The starting design was a nanobody directed at a helicase associated domain-containing protein from Streptomyces. Structures and outcomes alike came from computation, and none was measured in an experiment. Residues are numbered sequentially along each chain.

Target: MGQQWMLENVLELSPAGEDERPVKRTQADKWALNMEAAAQFHQREGHLNVLRKHVELLDGGEDQAMKLGMFVDNARQRADKLAPERHEALSALGMCWA

Starting design: QVQLVESGGRLVQTGGSLRLSCAASGDTSSIFRLGWFRQAPGKEREFVAAILVDINYTYYADSVAGRFTISRDNAKNTVALQMNSLKPEDTAIYYCAAKALLSGGRFADYWGQGTQVTVSS

Structure prediction before any mutation:
């Protein structure tokens, strides 16, 4: 009884379906993941006025939760130290630097 | 509906270069992210590179950074992956993937059929 349950659950955890196939999100740097979260938020909301404690869920939720509010706040706080291309990318997403 | 078709996968020698291409067709207006994933035998499918369509922001897995370049053709709905300094570890099926604006958190809403890249010693 229990052994069959485990085998069936193990097999279901490795489906071949497009949306259900395991995806390993290794080694992308945190800046890139936060930019993805910012872009996702912007495309959904039309702006980047993110509440400080907001968490944005990437790729299926709990597996990749990004603290986007903190990211945006930290970027604003250190705006003068950002590489120009990072500053431009956030501006394109509607970042309020003030 | 979006259809993705990859091309360009083949056998190459270690140290070689290869360019993969992916053509997207159908209702592509809602595409948020285009990218490449790969799956080696016996391993989970893993992220390789992506481009955020709205702002042309590109990013890469650490294992390929500096060797691979993702680009998008502005005149066509195509994305390319230029792969330089190839290693045997890069051997995999490479999948083009697209994530739509309102996807509900999935890694991608549309996947291509995959194209095989084999890097020989």
């Amino acid at each position: 009884m229990g052994q069959q349950w485990m085998l069936e659950n193990v097999l279901e955890l490795s489906p071949a379906g497009e949306d259900e196939r395991p995806v390993k999100r290794t080694q992308a740097d945190k800046w890139a993941l936060n930019m993805e979260a910012a872009a996702q938020f912007h495309q959904r909301e039309g702006h980047l006025n993110v509440l400080r404690k907001h968490v944005e869920l990437l790729d299926g939720g709990e597996d990749q939760a990004m603290k986007l509010g903190m990211f945006v706040d930290n970027a604003r706080q250190r705006a003068d130290k950002l590489a120009p291309e990072r500053h431009e990318a956030l501006s394109a997403l509607g970042m309020c630097w003030a | 509906q979006v259809q993705l078709v990859e091309s360009g996968g083949r056998l190459v020698q270690t140290g070689g270069s290869l360019r993969l291409s992916c053509a997207a067709s159908g209702d592509t207006s809602s595409i948020f992210r285009l990218g490449w994933f790969r799956q080696a035998p016996g391993k989970e499918r893993e992220f390789v590179a992506a481009i955020l369509v709205d702002i042309n922001y590109t990013y890469y897995a650490d294992s390929v950074a500096g060797r691979f370049t993702i680009s998008r053709d502005n005149a066509k709905n195509t994305v390319a992956l230029q792969m330089n300094s190839l290693k045997p570890e890069d051997t995999a099926i490479y999948y083009c993937a697209a994530k739509a604006l309102l996807s509900g958190g999935r890694f991608a809403d549309y996947w291509g059929q995959g194209t095989q890249v084999t890097v020989s010693s």

The binder lay along a target helix, with Phe32, Arg33, Leu52 and Tyr59 gathered around the target's Glu36. In CDR3, Lys99 and Arg106 formed salt bridges with the target's Asp59 and Asp19, while the framework rested against the target loop running from Arg21 to Ala28. Each candidate added one mutation to the current lead, initially this design, and the mutation was kept only if the prediction improved.

## Candidate 1: position 52

Looking at phenylalanine in place of Leu52, the predicted binding verdict was strongly unfavorable. This CDR2 leucine had packed against the target's Glu36, and the mutant could not be placed with confidence. A rigid ring may be too bulky so close to the helix.

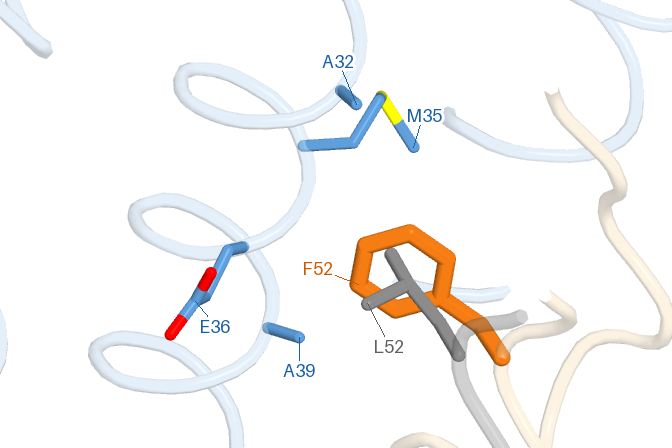
Phenylalanine (orange) in place of Leu52 (gray), with target Ala32, Met35, Glu36 and Ala39 in blue. Each close-up shows one of several predicted models, with close polar atoms joined by dashes; the text counts only contacts that most of the models share.

## Candidate 2: position 32

Threonine in place of Phe32 was expected to weaken the complex greatly. The CDR1 ring had covered the target's Glu36, Ala39, Gln40 and Gln43, and no reliable pose emerged without it. Threonine is probably too small to span two helical turns.

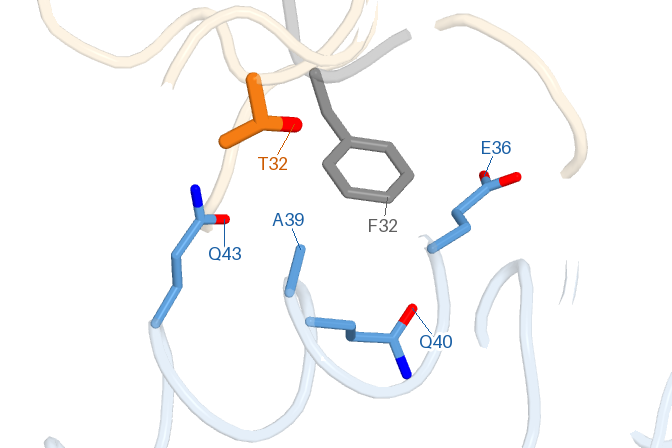
Threonine in place of Phe32, with target Glu36, Ala39, Gln40 and Gln43.

## Candidate 3: position 59

The modelled effect of asparagine in place of Tyr59 was detrimental. The CDR2 tyrosine had rested on the target's Ala32 and hydrogen-bonded to Glu36. Asparagine, which left the pose uncertain, can also donate hydrogen bonds but may lack the reach.

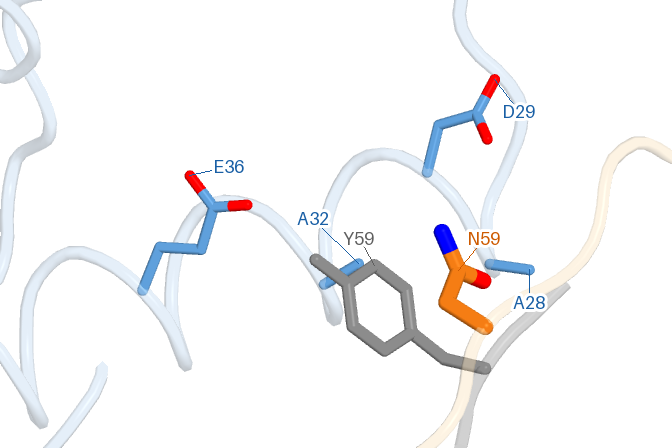
Asparagine in place of Tyr59, with target Ala28, Asp29, Ala32 and Glu36.

## Candidate 4: position 105

With proline in place of Gly105, predicted binding went down. This CDR3 glycine had only grazed the target's Asp59 and Gly60, so contacts explain little. The mutant had no dependable pose, perhaps because proline restricts a backbone that needs glycine's freedom.

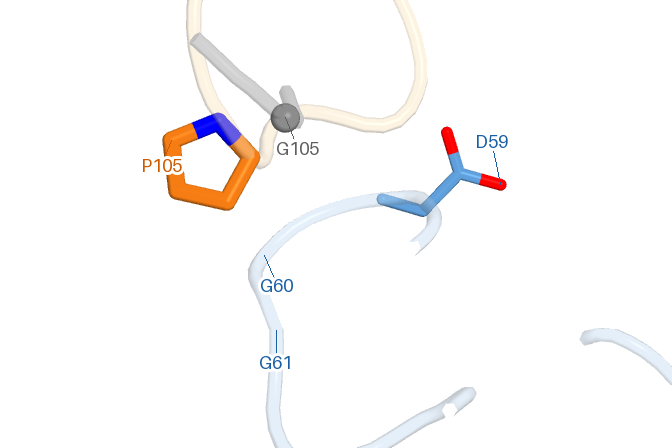
Proline in place of Gly105, overlaid on the earlier pose, with target Asp59, Gly60 and Gly61.

## Candidate 5: position 107

For methionine in place of Phe107, the computed verdict was unfavorable. The CDR3 ring had lain against the target's Val23 and Asp59, whereas the mutant's placement was unresolved. A flexible hydrophobic chain apparently could not stand in for a flat aromatic surface.

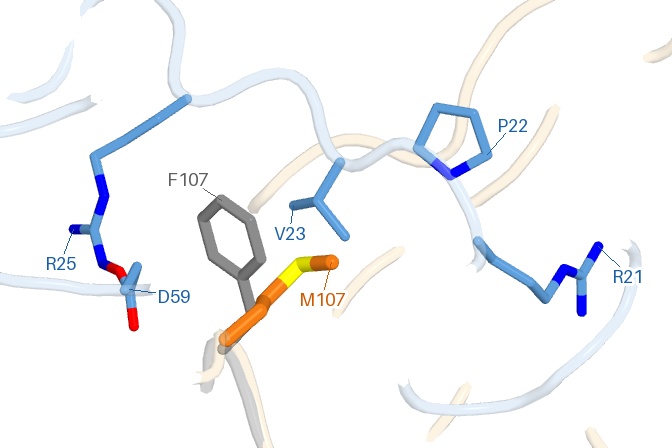
Methionine in place of Phe107, overlaid on the earlier pose, with target Val23, Asp59 and nearby residues.

## Candidate 6: position 101

Tyrosine in place of Leu101 was expected to leave the complex about as strong as before. Both side chains packed on the target's Gln43 from CDR3. The binder's Leu102 gained contact with the target's Arg44, without evident benefit.

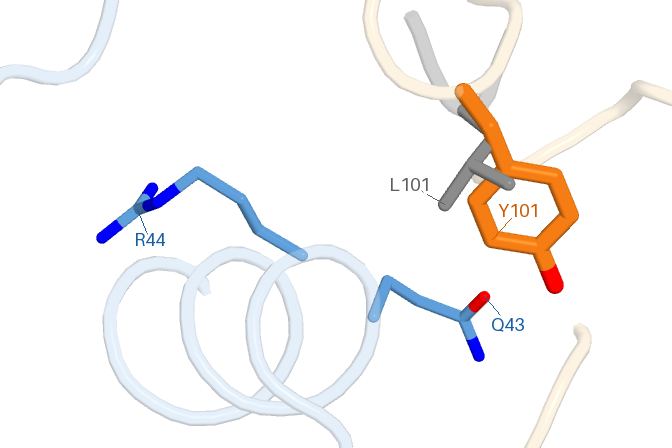
Tyrosine in place of Leu101, with target Gln43 and Arg44.

## Candidate 7: position 59

The effect of isoleucine in place of Tyr59 on predicted binding was detrimental, and no trustworthy pose was found. Isoleucine has neither the ring that covered the target's Ala32 nor a polar group for Glu36, suggesting that hydrophobicity alone was insufficient.

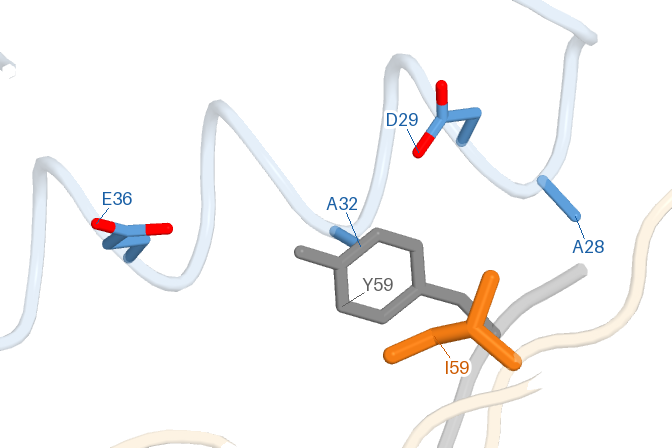
Isoleucine in place of Tyr59, with target Ala28, Asp29, Ala32 and Glu36.

## Candidate 8: position 59

With phenylalanine in place of Tyr59, modelled binding fell sharply. Removing only the hydroxyl was enough to unsettle the pose, which points to the importance of its hydrogen bond to the target's Glu36. The contacts did not reveal why this fared worse than isoleucine.

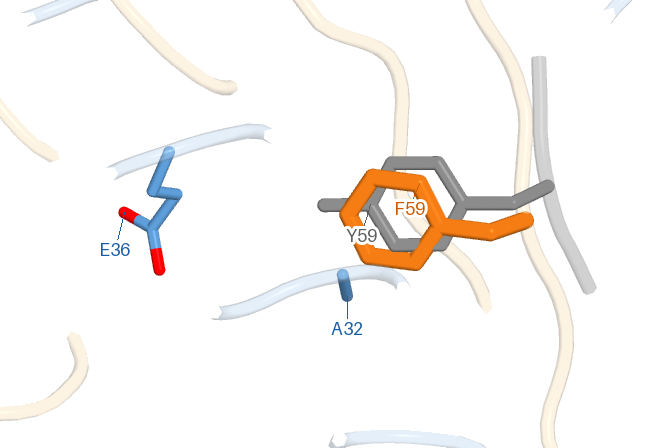
Phenylalanine in place of Tyr59, with target Ala32 and Glu36.

## Candidate 9: position 101

Looking at arginine in place of Leu101, the predicted verdict was favorable, and this became the current lead. Arginine still packed on the target's Gln43. The binder's Leu102 now met both Gln43 and Arg44, although its Phe32 lost contact with Glu36. A long side chain with a hydrogen-bonding tip may suit this polar end of the helix.

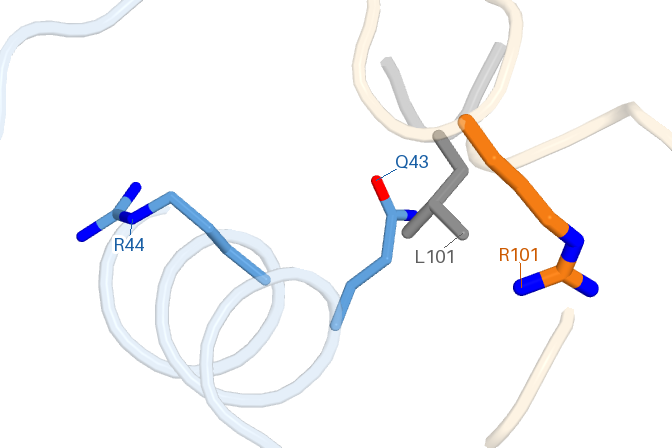
Arginine in place of Leu101, with target Gln43 and Arg44.

## Candidate 10: position 57

Phenylalanine in place of Tyr57 was expected to strengthen the complex, and it joined Arg101 in the current lead. Either ring packed from CDR2 onto the target's Ala32 and Met35, and the framework's Glu44 gained contact with the target's Lys24. This nonpolar patch plausibly had no use for a hydroxyl.

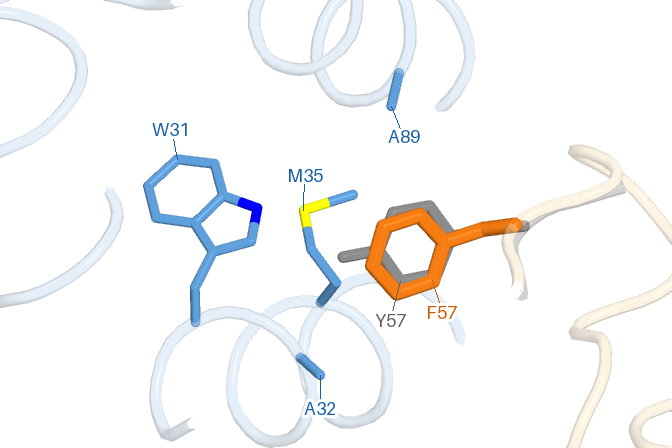
Phenylalanine in place of Tyr57, with target Trp31, Ala32, Met35 and Ala89.

## Candidate 11: position 101

The computed effect of leucine in place of Arg101, a reversion, was severely detrimental. Both residues only brushed the target's Gln43 in these models, but the pose shifted and the binder's Leu102 lost Gln43 and Arg44. Arginine may therefore have helped by positioning the loop.

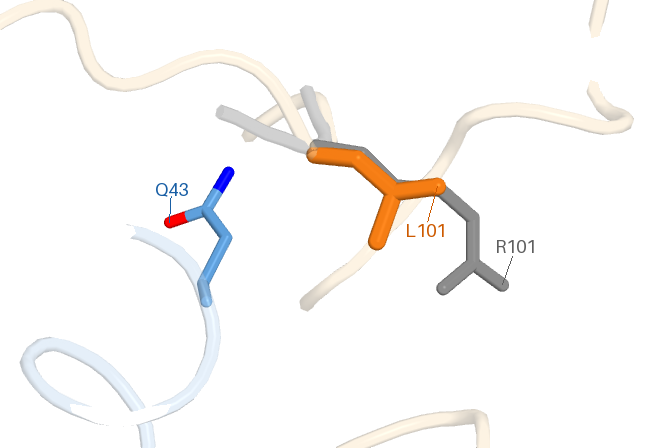
Leucine in place of Arg101, with the old binder overlaid on the new pose and target Gln43.

## Candidate 12: position 107

With lysine in place of Phe107, predicted binding dropped steeply. The ring had packed on the target's Val23 and Asp59, and the mutant found no convincing pose. Although lysine could in principle pair with aspartate, this result and methionine's both suggest that the ring mattered more.

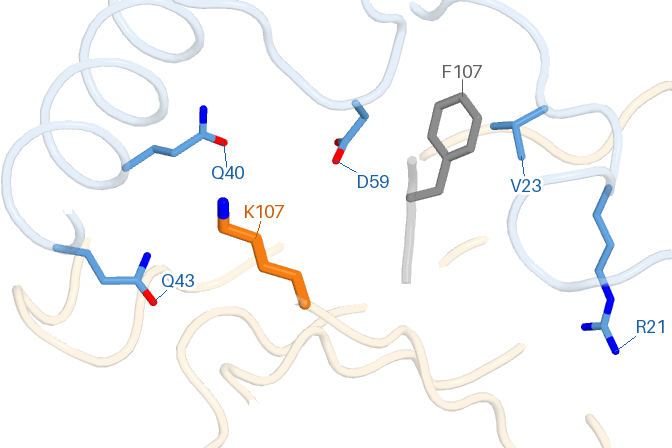
Lysine in place of Phe107, overlaid on the earlier pose, with target Val23, Asp59 and nearby residues.

## Candidate 13: position 52

For tyrosine in place of Leu52, the modelled verdict was strongly unfavorable. As with phenylalanine, leucine's fit against the target's Glu36 gave way to an uncertain pose. A potential hydrogen bond donor offered no rescue, consistent with too little room for a ring.

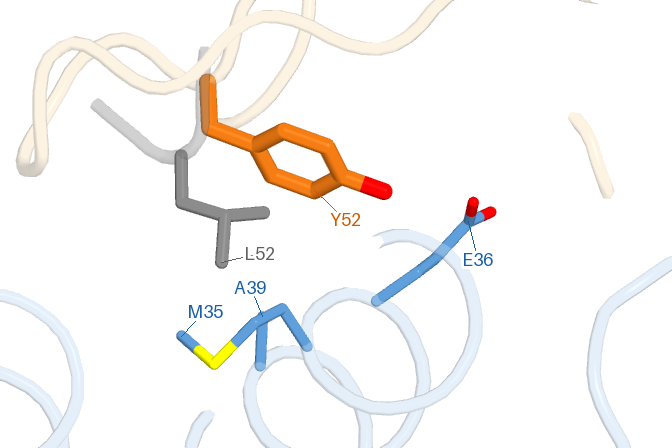
Tyrosine in place of Leu52, with target Met35, Glu36 and Ala39.

## Candidate 14: position 109

Asparagine in place of Asp109 was expected to strengthen the complex greatly, and it was added to the current lead. The CDR3 aspartate had made no consistent target contact, whereas asparagine hydrogen-bonded to the target's Asp59. The neutral amide probably also relieved repulsion between the two acids.

The pose shifted as well. The binder's Arg45 gained a salt bridge with the target's Asp19, its Glu46 packed on Lys24, and its Leu52 reached Met35. The binder's Leu102 let go of Gln43 and Arg44, so those contacts appeared dispensable in this arrangement.

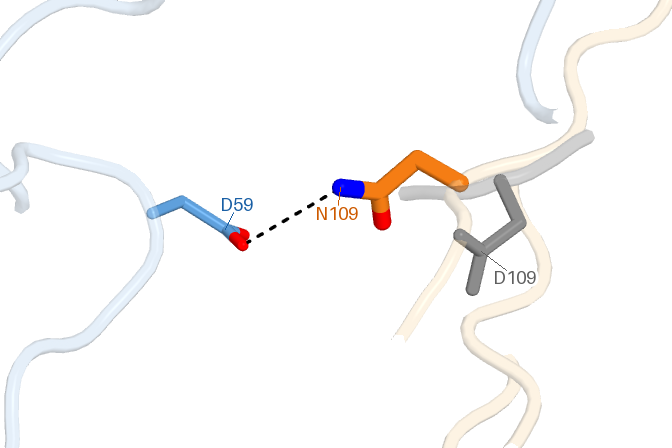
Asparagine in place of Asp109, with the old binder overlaid on the new pose and target Asp59.

## Candidate 15: position 99

The effect of histidine in place of Lys99 on computed binding was detrimental. Histidine preserved this CDR3 position's hydrogen bond to the target's Gln40 but lost the salt bridge with Asp59, probably because it is shorter and mostly uncharged. Among several framework changes, the binder's Glu46 also lost its salt bridge with the target's Lys24.

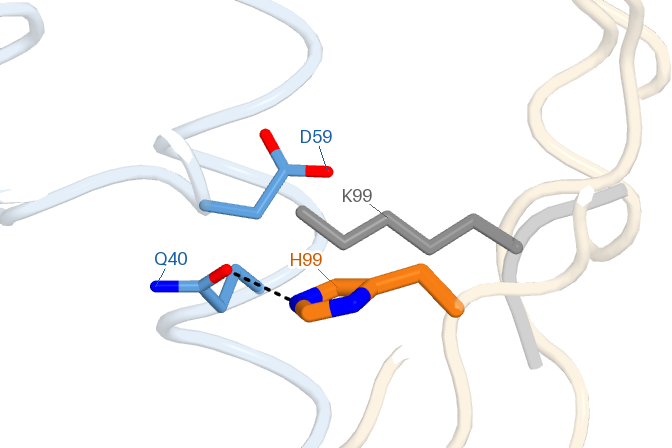
Histidine in place of Lys99, with target Gln40 and Asp59.

## Candidate 16: position 54

With leucine in place of Asp54, predicted binding stayed about level. The CDR2 aspartate's hydrogen bond to the target's Gln43 gave way to glancing contacts with His42, Ala92 and Leu93. The binder's Arg101 also lost its bond to the Gln43 backbone but packed on Arg44, and its Ser30 gained a backbone hydrogen bond with Gln43. These exchanges may have balanced out.

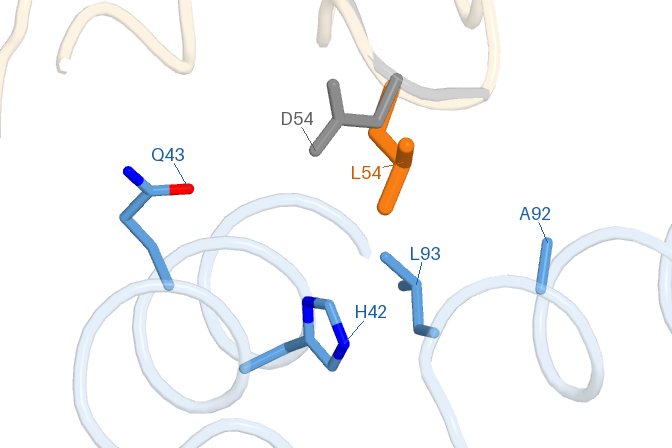
Leucine in place of Asp54, with target His42, Gln43, Ala92 and Leu93.

## Candidate 17: position 59

Looking at glutamate in place of Tyr59, the predicted verdict was strongly unfavorable. In a shifted pose, glutamate kept contact with the target's Ala32 but abandoned Glu36 for Trp31 and a salt bridge with Arg86. The binder's Arg33 and Glu46 lost their salt bridges with the target's Asp59 and Lys24. Replacing Glu36's hydrogen bond partner with a like charge probably drove the rearrangement.

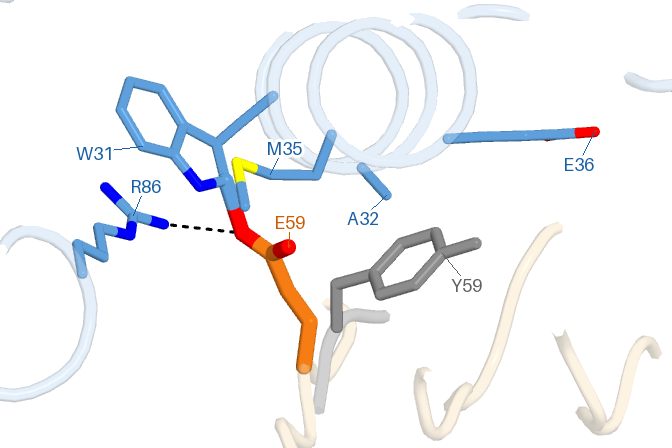
Glutamate in place of Tyr59, with target Trp31, Ala32, Glu36 and Arg86.

## Candidate 18: position 59

Asparagine in place of Tyr59, now tested in the current lead, was again expected to weaken the complex. It retained the target's Ala32 but neither packed on nor bonded to Glu36, supporting the idea that reach mattered. The binder shifted, separating its Phe37 from the target's Val23 and its Arg45 from Asp19.

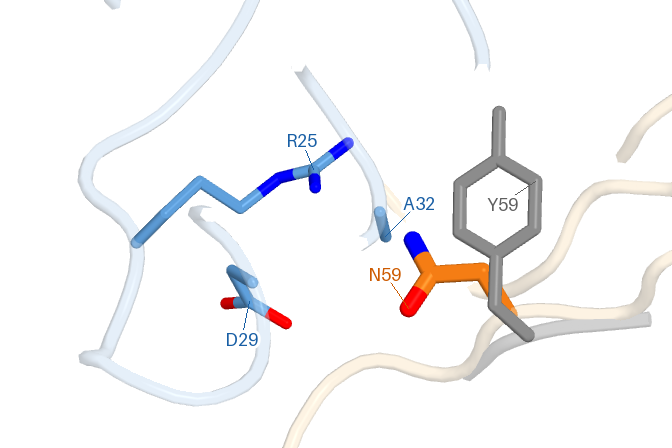
Asparagine in place of Tyr59, with the old binder overlaid on the new pose and target Arg25, Asp29 and Ala32.

## Candidate 19: position 54

The modelled effect of phenylalanine in place of Asp54 was roughly neutral. The ring packed on the target's Gln43 where aspartate had hydrogen-bonded. The binder's Asn109 lost its bond to the target's Asp59 at little apparent cost, hinting that this bond was not the whole reason for asparagine's benefit.

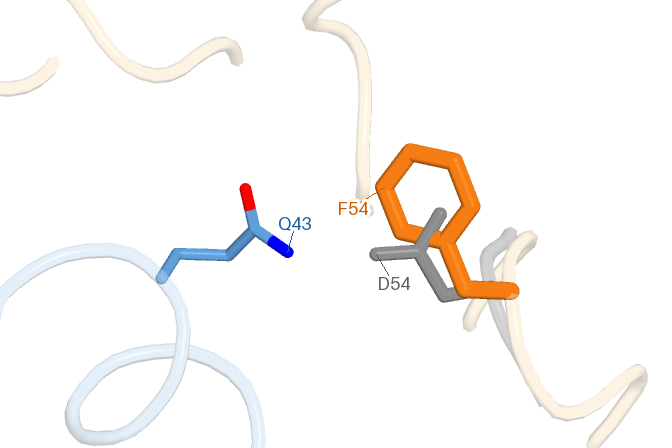
Phenylalanine in place of Asp54, with target Gln43.

## The final design and the target's preferences

The best design was candidate 14, carrying Phe57, Arg101 and Asn109. It had a confidently modelled interface and was predicted to bind far better than the starting design.

Final design: QVQLVESGGRLVQTGGSLRLSCAASGDTSSIFRLGWFRQAPGKEREFVAAILVDINFTYYADSVAGRFTISRDNAKNTVALQMNSLKPEDTAIYYCAAKARLSGGRFANYWGQGTQVTVSS

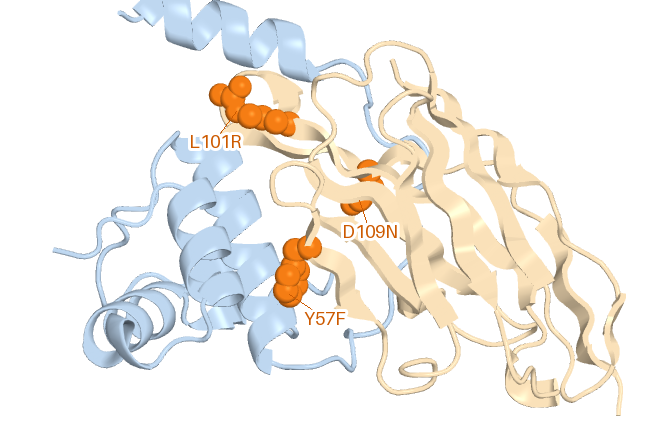
The final complex, with the target pale blue, the binder pale orange and side chains that differ from the start as orange spheres.

Along the target's Trp31 to Arg44 helix, the predictions favored closely fitted side chains. Binder position 59 needed tyrosine to cover Ala32 and hydrogen-bond to Glu36, whereas position 57, over Trp31, Ala32 and Met35, did better as phenylalanine. Leucine suited position 52, against Met35, Glu36 and Ala39. Phenylalanine was preferred at both 32 and 107, the latter ending up on the target's Gln40, Gln43 and Arg44. Beside Gln43, arginine was favored at 101, while 54 tolerated acidic, aliphatic and aromatic residues.

Around the target's Asp59, the predictions favored positive or neutral polar partners: lysine at 99 and asparagine at 109. The binder's Arg33 bridged Glu36 and Asp59, and its Arg45 and Glu46 paired with the target's Asp19 and Lys24, though these three positions were never varied.

The predictions argued against acids at binder positions 59 and 109, losing the hydroxyl or reach of Tyr59, aromatic rings at 52, removing the rings at 32 and 107, histidine at 99, a return to leucine at 101, and proline at 105.